# Mutating an antibody Fv against an acetyltransferase domain containing protein

The target, an acetyltransferase domain containing protein: MKIIDASLVEIIDRCRELIDSAMSEAGLPNRRAVPDRSIYRILSEGTDSFGLIVEDQGKPIGFASVFVFTHQHSGETFAQNDAIYLAPEYRNTSIGGRLAVLAERKAIEAGAKFFLWDVPEDSPLAKALKKRVQGRKHLLFFKEL

The starting Fv, numbered sequentially along each chain: VH: QVQLVQSGAEVKKPGSSVKVSCKASGGTSDVTIFSWVRQAPGQGLEWMGWIILRNGKTNYAQKFQGRVIITADESSNTAYMELNSLKSEDTAVYYCAKFELGLPRGLRGVVIVPEFIWGQGTMVTVSS VL: DIVLTQTPLSLPVSLGDQASISCRSSQSLQGDYWPLRFHWYLQKPGQSPKLLIYKLSLRASGVPDRFSGSGSGTDFTLKISRVEAEDLGVYFCSQPTESLEETFGAGTKLELK

Nothing here was assayed; all structures and effects on binding are a model's predictions.

Mutant 1. Heavy-chain V31T/R105E is combined with light-chain Y33N. V31 packs on target I42 and G46, R105 lies against target F69 and hydrogen-bonds to Q72 and the T70 backbone, and Y33 covers target I12, R16, V34 and P35. The prediction flags a possible large loss of affinity, so the starting design remains the current lead. No reliable pose emerges. Lost nonpolar surface and a reversed charge are both plausible causes.

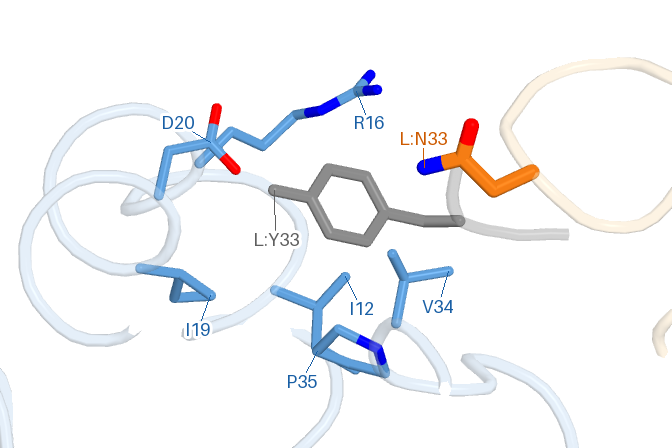
Light-chain Y33N on the earlier pose near target I12, R16, V34 and P35, with the old side chain gray, the new one orange and target residues blue. Only one of the repeated predictions is pictured each time, with dashes for its possible hydrogen bonds; a bond that most other predictions lack is treated as absent in the text.

Mutant 2. Heavy-chain R105L/G109L replaces the arginine beside target F69, T70 and Q72, and a glycine that grazes target D82. For this variant, predicted affinity declines steeply. Its placement is uncertain, but leucine cannot make arginine's side-chain hydrogen bonds, which may contribute.

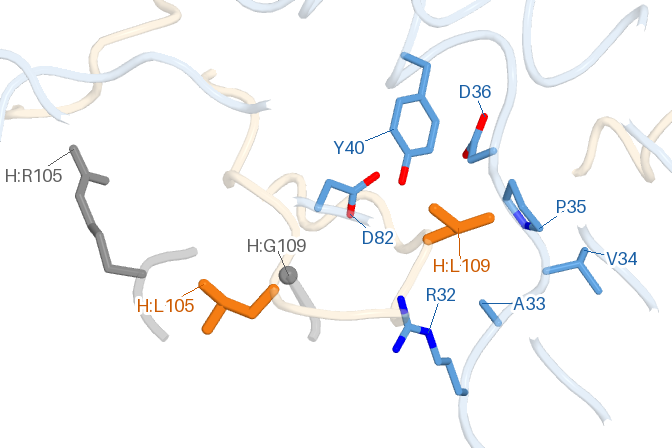
Heavy-chain R105L/G109L on the earlier pose, with target residues including D36, Y40 and D82.

Mutant 3. In heavy-chain N55L/L103Y/R105H, the outgoing N55 hydrogen-bonds to the backbone of target E45, L103 packs on target L43 and F67, and R105 reaches target F69, T70 and Q72. Swapping these in is expected to leave a weaker binder. No pose is dependable. The mutant removes a polar anchor, enlarges a packed side chain and shortens another, and any of these could be responsible.

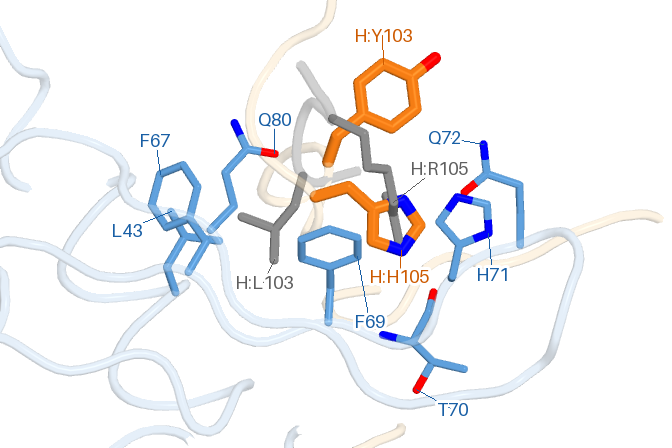
Heavy-chain L103Y/R105H on the earlier pose, near target L43, F67, F69 and Q72.

Mutant 4. Heavy-chain R54F/L107V/V111I alters two marginal contacts, R54 with target T70 and V111 with target I39. L107 packs on target F142 and makes a backbone hydrogen bond to D118. In the model, the combination likely disfavors complex formation strongly. It yields no trustworthy pose. Shorter, beta-branched valine might disturb the CDR-H3 loop at 107, but the cause is unresolved.

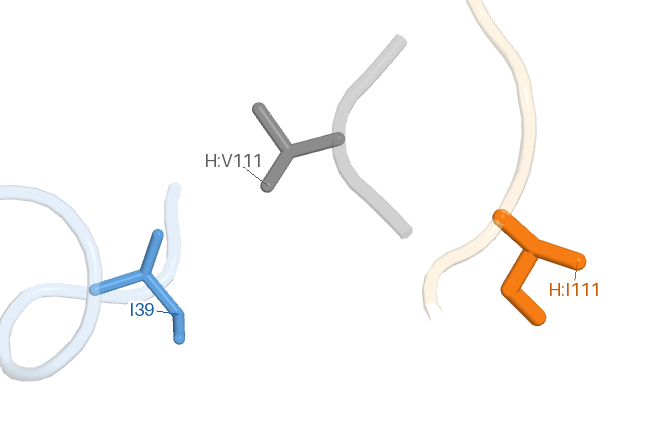
Heavy-chain V111I on the earlier pose, beside target I39.

Mutant 5. Heavy-chain V31K/G109P changes the valine on target I42 and G46, and the glycine near target D82. This variant is predicted to bind the target far worse. The model cannot place it with confidence. Lysine brings charge to a nonpolar contact and proline restricts the loop backbone, so either could be at fault.

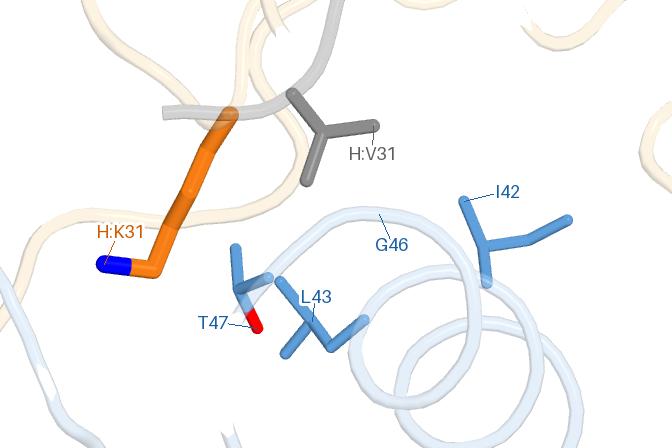
Heavy-chain V31K with target I42, L43, G46 and T47.

Mutant 6. Heavy-chain R108G accompanies light-chain P35I/S99Y. All three original residues touch the target only lightly: R108 at A26, L28, D118 and P120, P35 at D36, and S99 at R41. With these mutations applied, predicted binding is enhanced, and this mutant becomes the current lead. G108 makes a backbone hydrogen bond to target D118, I35 packs on target V34 and D36, and Y99 packs on target R41 and E45 while hydrogen-bonding to R41. Nearby, heavy-chain L107 gains target L140, and light-chain Y33 loses target I12. Glycine may let the loop approach more closely while the larger side chains fill unused space, though their separate contributions are unknown.

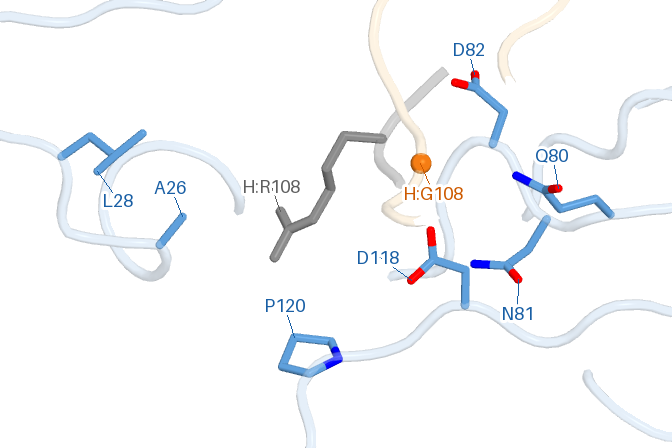
Heavy-chain R108G with target A26, L28, D118 and P120.

Mutant 7. Heavy-chain I33W/G108Q is paired with light-chain Y33R. I33 packs on target I42, G108 bonds to target D118, and Y33 rests on target R16 and P35. The prediction flags a possible large drop in affinity. No credible pose results. Tryptophan may crowd I42, glutamine may hinder the loop's approach, and the new arginine could repel R16.

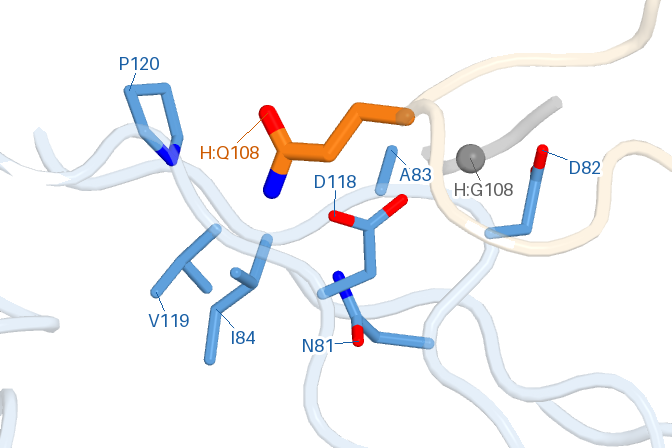
Heavy-chain G108Q with target D82, D118 and P120.

Mutant 8. Heavy-chain T32D joins light-chain R37Y. T32 has no persistent target contact, while R37 forms a salt bridge with target D36 and packs on S38. For this variant, predicted affinity improves, making it the current lead. D32 still has no steady partner. Y37 packs on target D36 and S38, and hydrogen-bonds to D36 and to the backbone of target R37 and S38. Light-chain W34 shifts from target R37 to V34. The ring and hydroxyl together seem to repay the lost salt bridge, although T32D could also act indirectly.

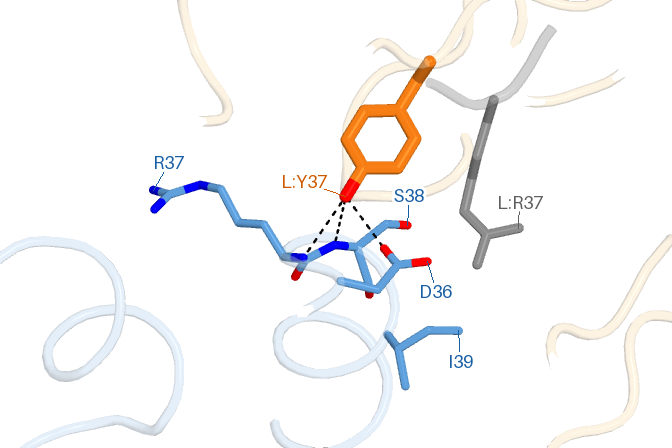
Light-chain R37Y with target D36, R37, S38 and I39.

Mutant 9. Heavy-chain N55D/L101M replaces the asparagine bonded to the backbone of target E45 and the leucine packed on target I39 and L43. Swapping in this pair is expected to leave a much weaker binder. The pose is unresolved. Aspartate lacks asparagine's hydrogen-bond donor and would put negative charge near E45, while flexible methionine may fit the nonpolar patch less snugly.

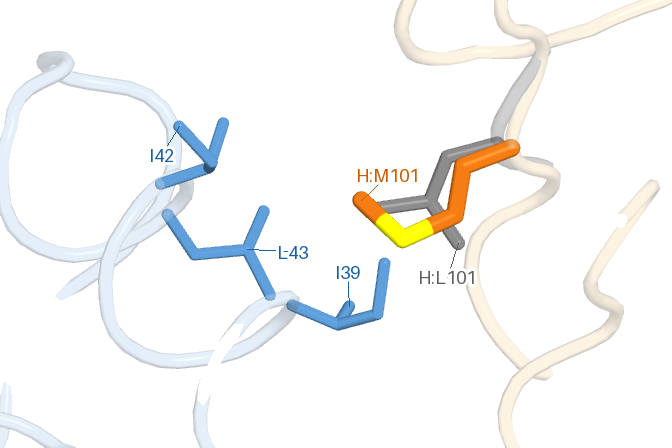
Heavy-chain L101M with target I39, I42 and L43.

Mutant 10. Heavy-chain T28I comes with light-chain Y33M/Y37T. The T28 backbone hydrogen-bonds to target Q72, Y33 packs on target R16, and Y37 engages target D36 through S38. By the model's estimate, these mutations likely disfavor complex formation heavily. No reliable pose is found. Two aromatic rings are lost, and threonine is probably too short to reproduce the Y37 hydrogen bonds.

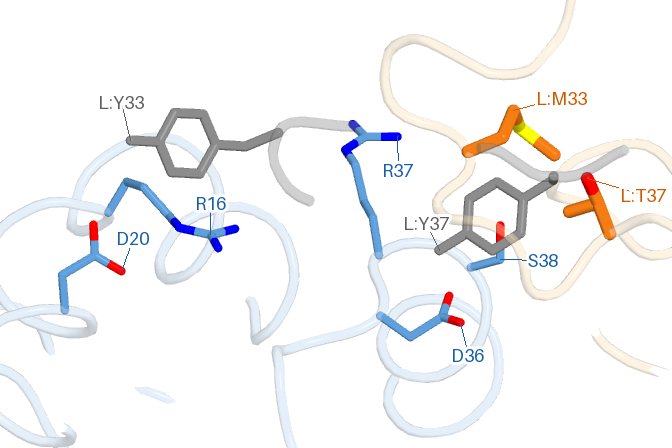
Light-chain Y33M/Y37T with target R16, D36, R37 and S38.

Mutant 11. Heavy-chain P104E/G109R changes a proline packed on target F67 and the glycine that skims target D82. This variant is predicted to bind much worse. Neither new residue holds a steady contact. Heavy-chain L107 loses target D118 and F142, and heavy-chain F99 takes over from I33 on target I42. These shifts suggest a rearranged CDR-H3, perhaps because proline had been holding its shape.

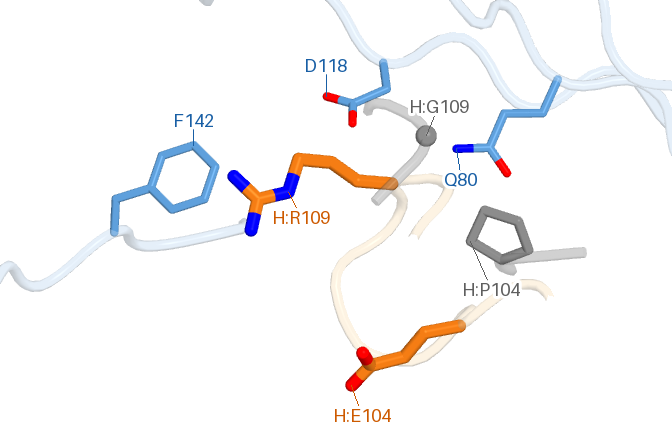
Heavy-chain P104E/G109R, with the old binder laid onto the new pose near target Q80, D118 and F142.

Mutant 12. Heavy-chain F99Y/G109R alters two peripheral residues, F99 brushing target I39 and I42, and G109 brushing target D82. With these applied, predicted binding is roughly maintained, and mutant 8 remains the current lead. Y99 stays peripheral and R109 packs on target L28. Heavy-chain L101 gains target I42, but heavy-chain G108 loses its D118 bond and light-chain W34 loses target R16. Gains and losses appear to cancel. Since arginine is tolerated at 109 here, P104E is the likelier cause of the loss in mutant 11.

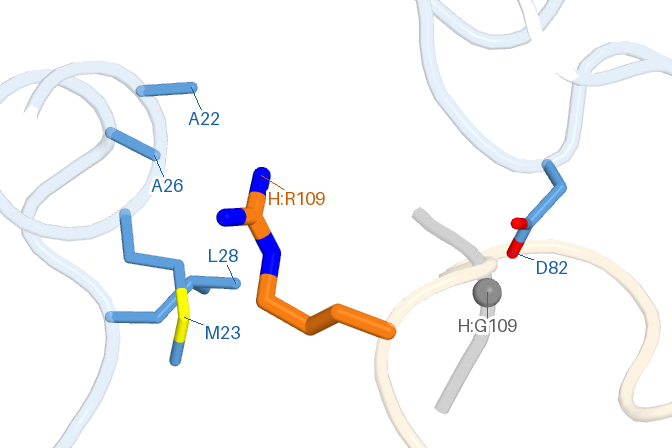
Heavy-chain G109R with target A26, L28 and D82.

Mutant 13. Heavy-chain T28N/I33M replaces two CDR-H1 residues: T28, whose backbone bonds to target Q72, and I33, which packs on target I42. The prediction flags a possible severe loss of affinity. No dependable pose is available to explain it. Both mutations remove beta-branching, which might loosen the loop or its fit against I42.

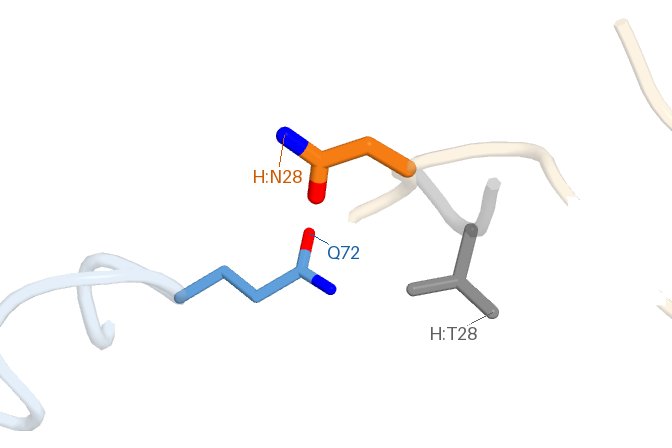
Heavy-chain T28N beside target Q72.

Mutant 14. Heavy-chain L101R/L103E/G106T alters CDR-H3, where L101 packs on target I39 and L43, L103 packs on target L43, F67 and F69, and G106 lightly touches target Q80, D118 and L140. For this variant, predicted affinity declines sharply. The model settles on no pose. Burying two charges against a hydrophobic surface is a likely cost, and threonine may also constrain the loop.

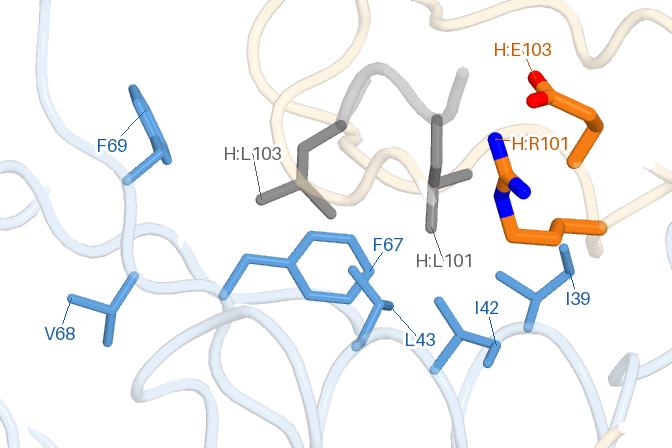
Heavy-chain L101R/L103E on the earlier pose, near target I39, L43, F67 and F69.

Mutant 15. Heavy-chain I52M/G102T changes an isoleucine packed on target E45 and G46, and a glycine with no lasting target contact. Swapping in this pair is expected to leave a stronger binder, and it becomes the current lead. M52 keeps the same partners, and T102 gains none. Light-chain D32 recovers a salt bridge with target R16, while heavy-chain L107 loses target D118 and F142, and light-chain W34 loses target V34. These contacts do not clearly explain the gain; a better methionine fit or a stiffer CDR-H3 is possible.

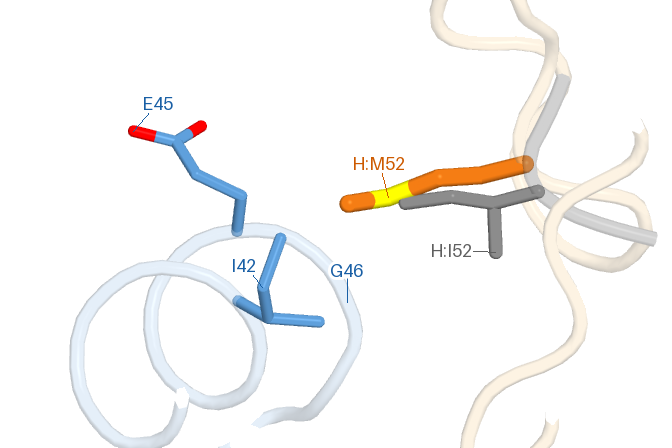
Heavy-chain I52M with target I42, E45 and G46.

Mutant 16. Heavy-chain G109R/P114E replaces a glycine that now has no steady contact and a proline packed on target I39. In the model, the pair likely disfavors complex formation strongly. R109 forms a salt bridge with target D118, and E114 still packs on I39 but sits near the like-charged target D36. Heavy-chain L107 gains target H138 and light-chain W34 gains target I12, while the bond from heavy-chain G108 to D118 and the bridge from light-chain D32 to R16 disappear. Given mutant 12, repulsion or lost rigidity at 114 is the more plausible cause, although the background differs.

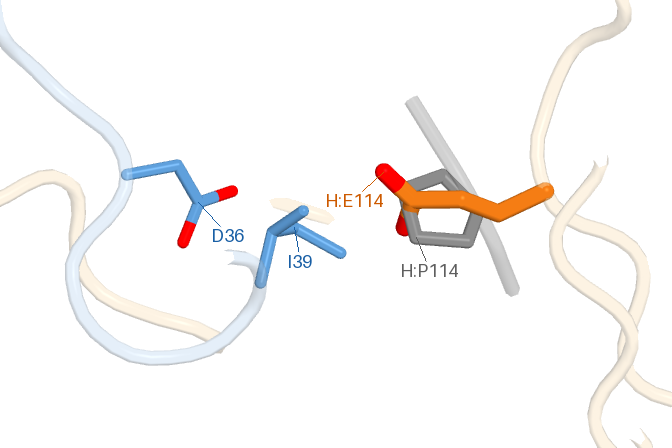
Heavy-chain P114E with target D36 and I39.

The best design is mutant 15, which carries heavy-chain T32D/I52M/G102T/R108G and light-chain P35I/R37Y/S99Y. It is predicted to bind far better than the starting Fv, with moderate confidence in the modelled interface.

Its sequence is: VH: QVQLVQSGAEVKKPGSSVKVSCKASGGTSDVDIFSWVRQAPGQGLEWMGWIMLRNGKTNYAQKFQGRVIITADESSNTAYMELNSLKSEDTAVYYCAKFELTLPRGLGGVVIVPEFIWGQGTMVTVSS VL: DIVLTQTPLSLPVSLGDQASISCRSSQSLQGDYWILYFHWYLQKPGQSPKLLIYKLSLRASGVPDRFSGSGSGTDFTLKISRVEAEDLGVYFCSQPTEYLEETFGAGTKLELK

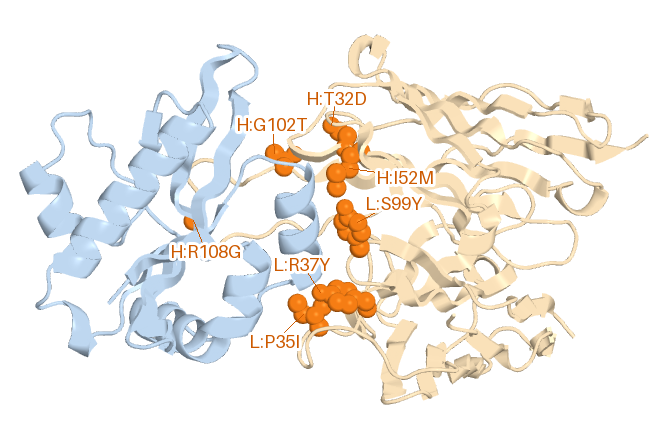
The whole final complex, with the target pale blue, the binder pale orange and side chains that differ from the start as orange spheres.

The predictions favor nonpolar side chains over target I39, I42, L43, G46, F67 and F69. Heavy-chain V31, I33, M52, L101, L103 and P114 supply them, along with light-chain L100. Around this patch, they favor matched polar partners: heavy-chain N55 and K57 for target E45, and light-chain D32, K55 and E98 for target R16, D36 and R37, respectively. Light-chain I35 suits target V34, and tyrosines at light-chain 37 and 99 suit the stretch from target D36 to S38 and the R41 and E45 pair. Glycines at heavy-chain 106 and 108 offer backbone hydrogen bonds to target Q80 and D118.

The predictions argue against charges on the hydrophobic patch, acidic residues near target D36 or E45, and glutamate in place of heavy-chain P104 or P114. They also favor keeping heavy-chain R105 and light-chain Y33, since every mutant that replaced either fared worse. Because all mutations were made in combination, these preferences at individual positions remain inferences.